# Reading a nanobody interface, side chain by side chain

The starting design is a 121-residue nanobody that rests its CDR2 and CDR3 loops against spermidine N1-acetyltransferase from *Helicobacter pullorum*. Every structure and binding outcome here comes from computation rather than measurement.

The target sequence: MPNYCGKGYAYESAKAYLDYLFNHMNARRIYAYVEDYNISSQRLCKKLGMRQEGLFKEFISFINNPDGTPLYENTMQFAILKKEWNKQSQI

The starting nanobody: QLQLVESGGGLVQAGGSMRLSCAASGTSSVGTFGWHRQAPGKQRELVARIIVDYTFYDDSVKGRFTISRDNTKNTVYLQMNSLKVEDTAVYYCAANIKTDDYSLNGQYDYWGQGTQVTVSS

Predicted starting complex, target first:
Amino acid sequence: MPNYCGKGYAYESAKAYLDYLFNHMNARRIYAYVEDYNISSQRLCKKLGMRQEGLFKEFISFINNPDGTPLYENTMQFAILKKEWNKQSQI
Amino acid sequence: QLQLVESGGGLVQAGGSMRLSCAASGTSSVGTFGWHRQAPGKQRELVARIIVDYTFYDDSVKGRFTISRDNTKNTVYLQMNSLKVEDTAVYYCAANIKTDDYSLNGQYDYWGQGTQVTVSS
Repeated sequence: MPNYCGKGYAYESAKAYLDYLFNHMNARRIYAYVEDYNISSQRLCKKLGMRQEGLFKEFISFINNPDGTPLYENTMQFAILKKEWNKQSQI
Repeated sequence: QLQLVESGGGLVQAGGSMRLSCAASGTSSVGTFGWHRQAPGKQRELVARIIVDYTFYDDSVKGRFTISRDNTKNTVYLQMNSLKVEDTAVYYCAANIKTDDYSLNGQYDYWGQGTQVTVSS
């Protein structure tokens, strides 16, 4: 089960990773999935210059309800293109 | 397509060391390797990730665990030192094919079956 954006990342670490991917690995696009209730991870994505690309209702389950059935959660997708990253670095 | 096979798990005393290996086979180049773990009753969590020479570690293992890769063997390693009872988990190798569309937060397409690591007090 995947962990979403925000776990294990500070802004500077995430920025360094994006820079590495864009400038050393020639990434064209970087994306992240974030829980719709995870405000701190949403802020991190926005601070990095990422745009919300979607909201997917009841997309995934990380935990179960008390009766053992899956508890489904909404998921946002954020993304940024290399050309957008380079514009930010120039300004 | 990739197939991932982990090895090296087992029983070890607290304070000890263990090295996990994961061999990737198939027709595709590996872009990113990751090690994840899942303890009983807990969610699977990222332990370490490597892209070429860029590495990331979860804070709980930083300074104790080292991820490395050998591209000639298409293999990733996890050297685990100073092991604690709370490191007990099933450890999973994960990988993505080399691409120009990257996940910031660890969406992996290929997973191994897992290897048990048990740290006794």

Residues are numbered sequentially along each chain, without an antibody numbering scheme.

CDR3 runs alongside a target strand, where the binder's Asp100, Tyr102 and Leu104 make backbone hydrogen bonds to the stretch from Arg28 to Tyr31. Binder Asp100 and Asp101 form salt bridges with target Arg28 and Arg29, respectively, while Asn105 and Gln107 meet target Tyr33. In CDR2, Ile51, Val52 and Tyr54 cover a helical patch of the target made of Tyr17, Tyr20 and Met25.

## 1. What is the expected effect of Leu104Ile with Asn105Leu?

Binding is probably diminished relative to the start. Binder Leu104 originally nestles among target Tyr17, Leu18, Ala32 and Met50, and Asn105 hydrogen-bonds to the backbone of target Tyr33. Isoleucine branches closer to the backbone, and leucine lacks asparagine's polar amide. Either could matter, but the variant cannot be placed reliably, so its contacts are unknown.

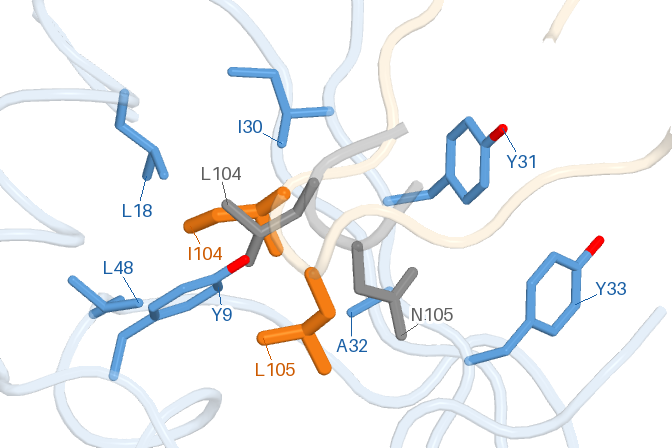
Leu104Ile and Asn105Leu near target Tyr31, Ala32 and Tyr33, with old side chains in gray, new ones in orange and target residues in blue. These views use one predicted model apiece and draw its polar contacts as dashes; the text goes by what most predictions agree on, which may be fewer bonds.

## 2. Is the Asp100Gln, Leu104Lys variant a worse binder than the start?

Yes, it is predicted to be far worse. Glutamine gives up the charge that pairs with target Arg28, while lysine brings a charge into leucine's largely hydrophobic surroundings. Both are plausible costs, though they cannot be separated and no dependable pose emerges.

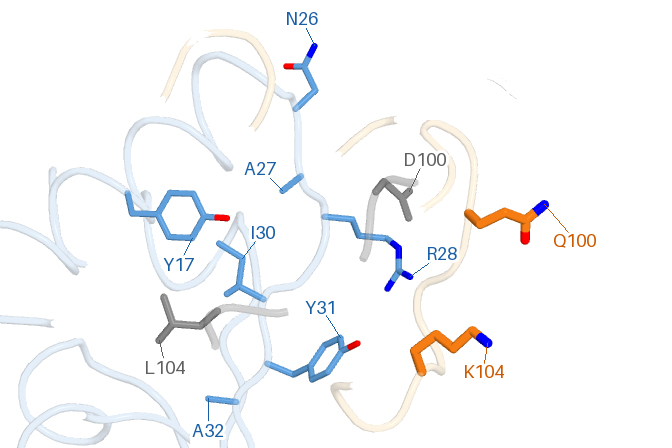
Asp100Gln and Leu104Lys laid onto the earlier design's pose, with target Tyr17, Arg28 and Tyr31.

## 3. How should Asp101Tyr with Asn105Leu compare with the start?

Binding is likely impaired in the prediction. Tyrosine cannot reproduce the salt bridge from binder Asp101 to target Arg29, and a leucine side chain cannot hydrogen-bond to the target backbone. The modelled complex is too uncertain to show what either does instead.

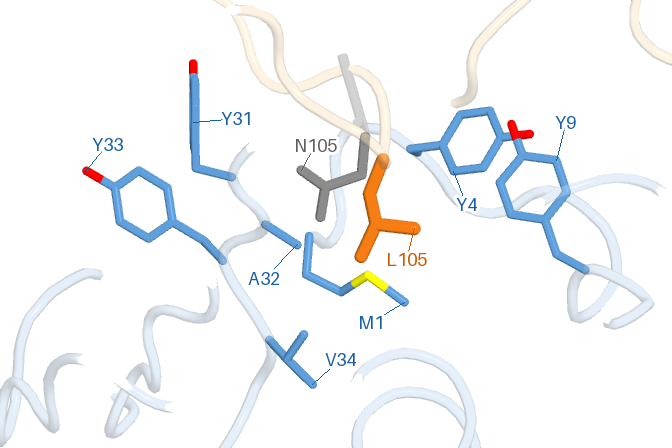
Asn105Leu beside target Tyr4, Ala32 and Tyr33.

## 4. Would Val52Ala with Asp100Trp disrupt binding?

Yes, predicted binding is severely disrupted, and the nanobody has no settled placement. Alanine trims the side chain that touches target Met25. Tryptophan puts a large neutral ring where aspartate pairs with target Arg28, so lost packing and lost charge are both suspects.

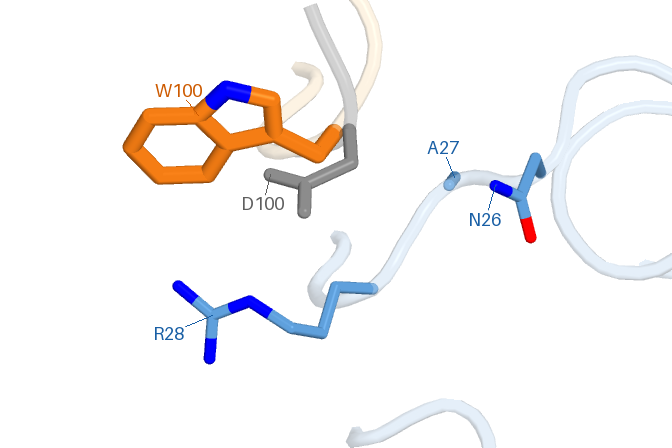
Asp100Trp beside target Asn26, Ala27 and Arg28.

## 5. Does the Leu104His, Gln107Val version improve on the start?

No, computed binding declines. Histidine is more polar and rigid than leucine, which may suit the surface around target Leu18 and Ala32 poorly. Valine has less reach than the glutamine lying against target Tyr33. Without a trustworthy pose, both explanations remain inferences.

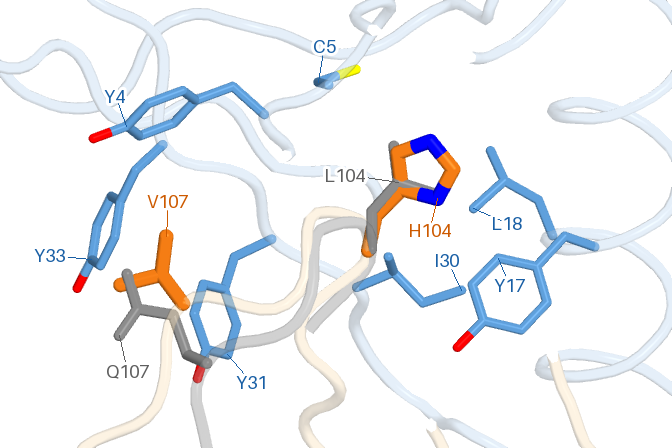
Leu104His and Gln107Val with target Tyr17, Leu18, Tyr31 and Tyr33.

## 6. Does Asp100Tyr improve binding, or is it a liability?

It is a large predicted liability, and here one substitution is responsible. Binder Asp100 combines a salt bridge to target Arg28 with backbone hydrogen bonds to Arg28 and Arg29. Tyrosine could in principle keep the backbone bonds, yet no reliable pose remains. This suggests that the small acidic side chain helps hold CDR3 against the strand.

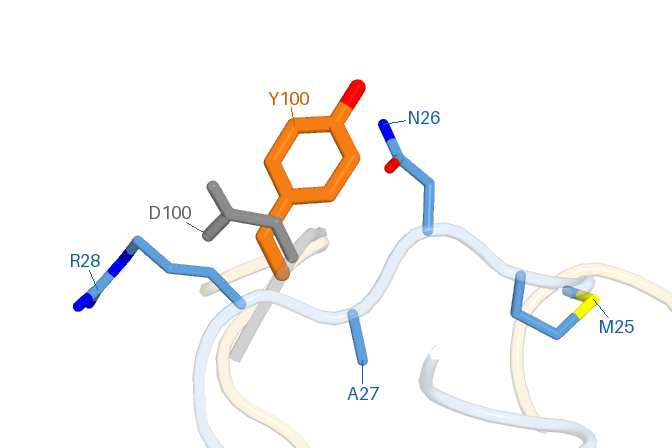
Asp100Tyr near target Met25, Asn26, Ala27 and Arg28.

## 7. What is Tyr54Ala expected to do to binding?

It probably weakens it. The ring of binder Tyr54 lies against target Tyr17 and Tyr20, about a helical turn apart. Alanine's methyl group is presumably too small to cover them, although the variant's placement is too doubtful to confirm that.

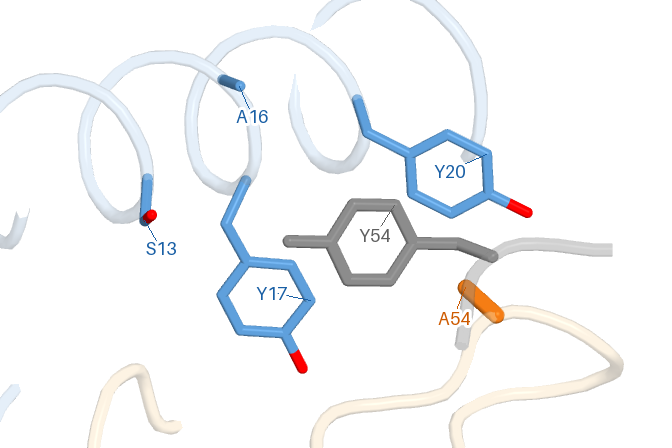
Tyr54Ala facing target Ser13, Ala16, Tyr17 and Tyr20.

## 8. Is the Tyr54Val, Gln107Met variant worse at binding?

No, it is predicted to be about equivalent. Valine still touches target Tyr17 and Tyr20, and methionine keeps the contact with target Tyr33 while adding Met1, Phe59 and Ile60.

The nanobody also shifts: its Leu46 meets target Pro2, but its Ile51 loses hold of target Tyr20 and Met25. Gains and losses may cancel, and the start remains the best design so far.

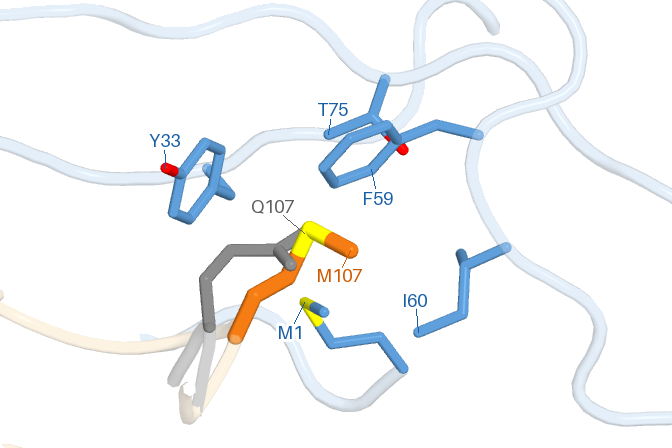
Gln107Met with target Met1, Tyr33, Phe59 and Ile60, the old binder laid onto the new pose.

## 9. Where is Tyr54Met with Asn105Ile expected to stand against the start?

Binding is likely impaired. Methionine replaces the flat ring against target Tyr17 and Tyr20 with a flexible chain, and isoleucine removes the amide that bonds to target Tyr33. No clear pose is available to help divide the blame.

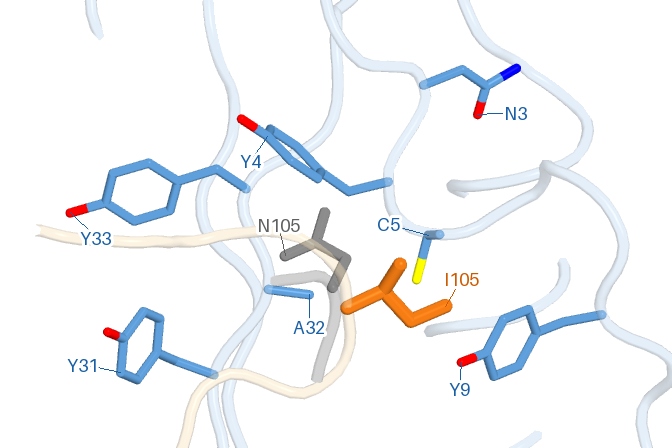
Asn105Ile among target Tyr4, Cys5, Ala32 and Tyr33.

## 10. Would Asn105Phe disrupt binding?

No, it enhances predicted binding. Asparagine touches target Tyr4, Cys5 and Ala32 and bonds to the Tyr33 backbone. Phenylalanine keeps Ala32 and reaches the target's Gly6 and its helical Ser41, Leu44 and Cys45. The ring appears to fill a largely hydrophobic space between strand and helix.

Binder Gln107 now supplies a hydrogen bond to the backbone of target Tyr33, while Leu104 loses touch with target Leu18. Phe105 is carried forward.

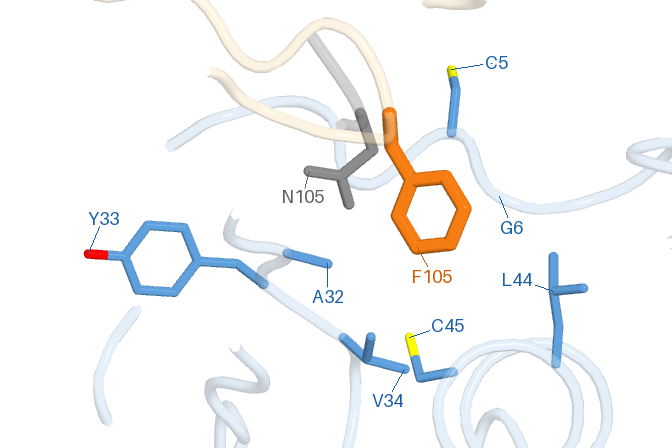
Asn105Phe with target Gly6, Ala32, Leu44 and Cys45.

## 11. Does Tyr54Trp with Phe105Gly improve on the best design so far?

No, modelled binding declines. Tryptophan retains the contacts with target Tyr17 and Tyr20, but glycine only grazes target Asn3, Tyr4 and Tyr31, and binder Gln107 loses its bond to target Tyr33. Emptying the space beside target Leu44 and Cys45 seems the likelier cost, despite new packing by binder Ile51 and Leu104.

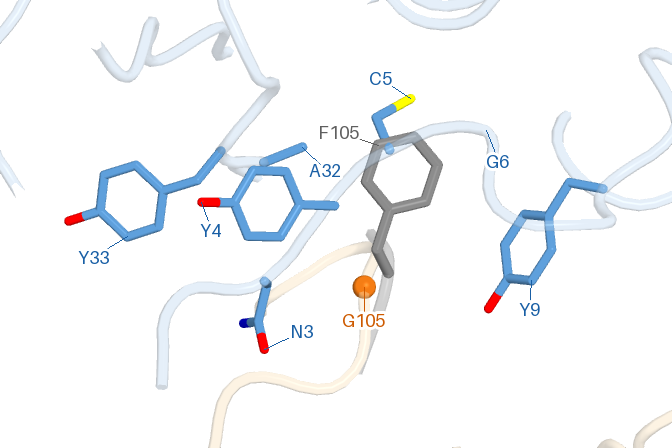
Phe105Gly near target Asn3, Tyr4, Gly6 and Ala32.

## 12. Is Leu104Ile with Phe105Val a help or a liability?

The pair is a major predicted liability, leaving no credible pose. Binder Leu104 pairs its backbone with target Tyr31 and touches Tyr17 and Ala32, a fit that isoleucine's different branching may disturb. Valine, though hydrophobic, is probably too short to reach the target helix as phenylalanine does.

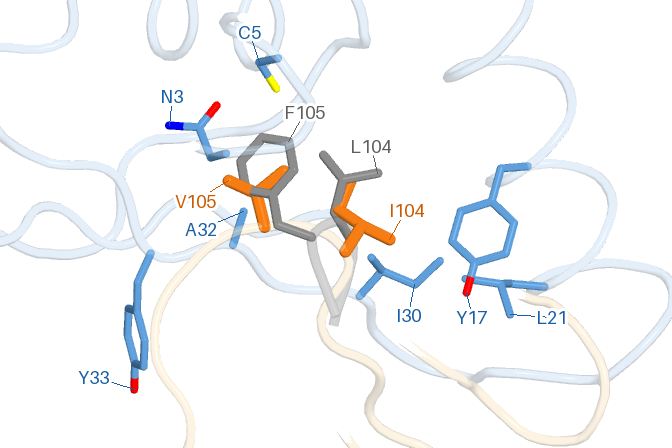
Leu104Ile and Phe105Val with target Tyr17, Leu21, Ala32 and Tyr33.

## 13. What outcome is expected from Tyr54Trp with Asp101Thr?

Binding probably improves. Threonine surrenders the salt bridge to target Arg29, but still lies against Arg29 and Tyr31 and gains a hydrogen bond to Arg28. Tryptophan offers target Tyr17 and Tyr20 a broader ring than tyrosine does.

That surface may help, as may threonine's preference for extended backbones, but neither substitution is tested alone. Both join Phe105 in the best design so far.

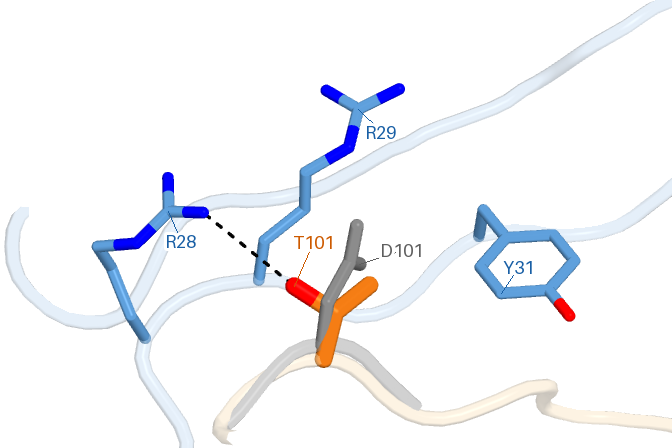
Asp101Thr beside target Arg28, Arg29 and Tyr31.

## 14. Is the Asp58Ile, Thr101Pro variant worse than the best design so far?

Yes, its computed binding is far worse. Isoleucine reaches target Tyr9 from a previously idle position, but proline loses threonine's contacts with target Arg28, Arg29 and Tyr31. Its constrained backbone may fit poorly in this strand-pairing segment.

The pose shifts too. Binder Arg49 and Phe56 gain contacts around target Ser13, while Ile51 loses its hydrogen bond to target Tyr20 and its packing against Met25.

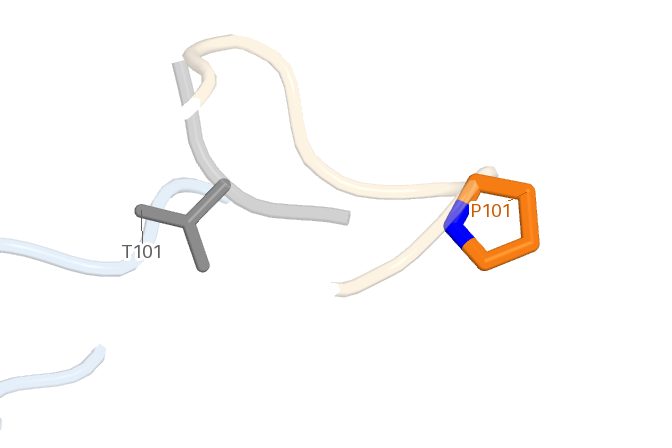
Thr101Pro with the old binder laid onto the new pose and no target residue close enough to be drawn.

## 15. How should Phe105Asn with Gln107Asp compare with the best design so far?

Predicted binding is greatly impaired. Asparagine recovers its bond to the backbone of target Tyr33 but abandons Ser41, Leu44 and Cys45, reversing the favorable change of step 10. Aspartate, shorter than glutamine, loses the hydrogen bonds to the backbones of target Tyr4 and Tyr33 and only skims the surface, which may add to the cost.

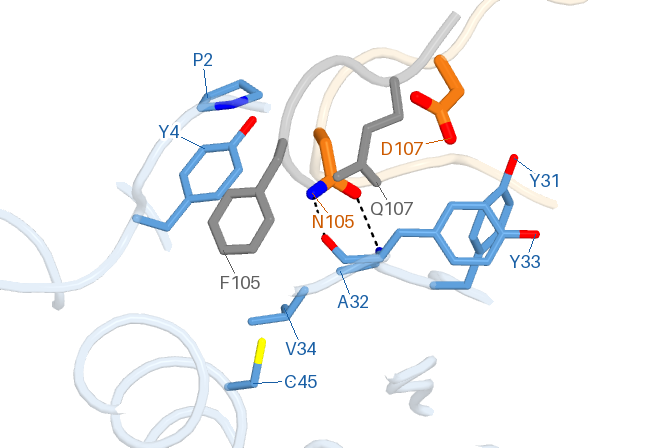
Phe105Asn and Gln107Asp with target Tyr4, Ala32, Tyr33 and Cys45.

## 16. Would Asp100Tyr with Tyr102Leu disrupt binding?

Yes, severe disruption is predicted, with no well-defined complex. Removing the aspartate that pairs with target Arg28 is already very costly in step 6. Leucine may also fit target Leu21 and Ala27 less well than binder Tyr102 does, but its share is unknown.

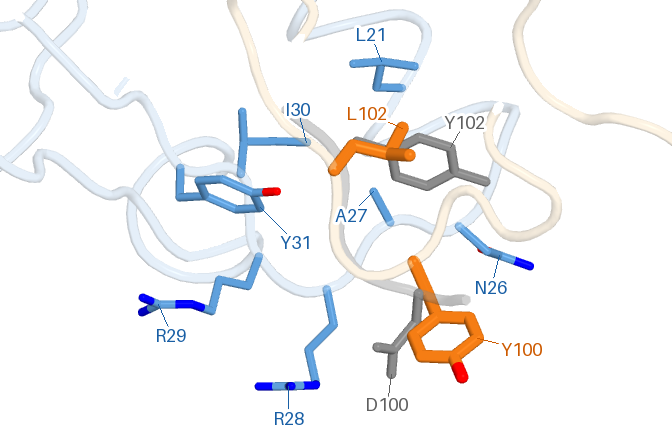
Asp100Tyr and Tyr102Leu near target Leu21, Ala27, Arg28 and Arg29.

## 17. Does the Val52Gly, Phe56Asp version bind better than the best design so far?

Yes, predicted binding improves, and both substitutions are kept. Valine's packing against target Met25 gives way to glycine's faint contact with Tyr20 and Met25. Aspartate, like the phenylalanine before it, hardly reaches target Tyr9.

Target Tyr20 now hydrogen-bonds to the backbone of binder Asp53, in place of that residue's side chain and the Ile51 backbone. Binder Phe105 picks up target Gly6, and Thr101 loses its bond to target Arg28. Glycine might let CDR2 settle more comfortably, but the contacts do not clearly explain the gain.

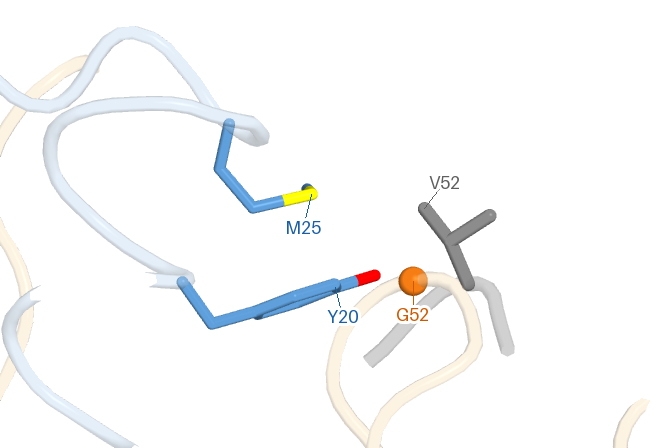
Val52Gly beside target Tyr20 and Met25.

## What this target wants from a binder

The best design overall comes from step 17 and is predicted to bind far better than the start. It carries Val52Gly, Tyr54Trp, Phe56Asp, Asp101Thr and Asn105Phe.

Its sequence: QLQLVESGGGLVQAGGSMRLSCAASGTSSVGTFGWHRQAPGKQRELVARIIGDWTDYDDSVKGRFTISRDNTKNTVYLQMNSLKVEDTAVYYCAANIKTDTYSLFGQYDYWGQGTQVTVSS

Its interface is modelled with confidence and includes the nanobody framework, whose Arg44 and Trp111 touch target Pro2 and whose Glu45 forms a salt bridge with target Lys7.

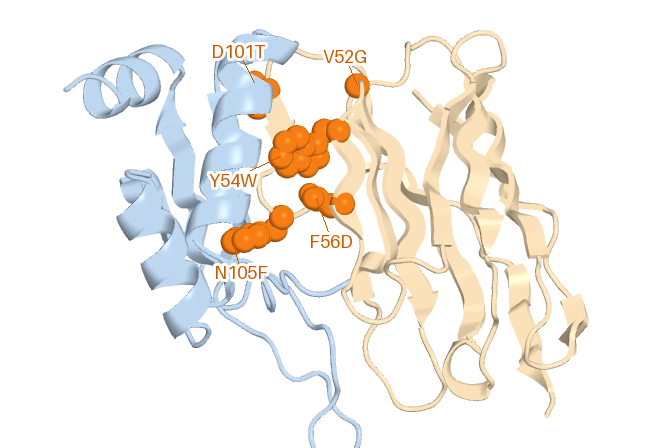
The whole final complex, with the target in pale blue, the binder in pale orange and side chains that differ from the start as orange spheres.

The predictions favor a CDR3 whose backbone pairs with the target from Arg28 to Tyr31, through binder positions 100, 102 and 104. The clearest side-chain preferences are aspartate at 100, facing target Arg28, and phenylalanine at 105, reaching target Leu44 and Cys45. Binder Tyr102, Leu104 and Gln107 look worth keeping, though they are only changed in pairs. Position 101 can do without its negative charge, since threonine serves there.

In CDR2, the predictions favor enough bulk at 54 to cover target Tyr17 and Tyr20, as tyrosine and tryptophan provide. Glycine at 52 and aspartate at 56 are favored together, despite little direct contact.

They argue most directly against a bulky aromatic at binder position 100 and alanine at 54. Paired substitutions also caution against proline at 101, polar or charged side chains at 104, and glycine or aliphatic residues at 105, where hydrophobicity alone seems no replacement for the shape and reach of a ring.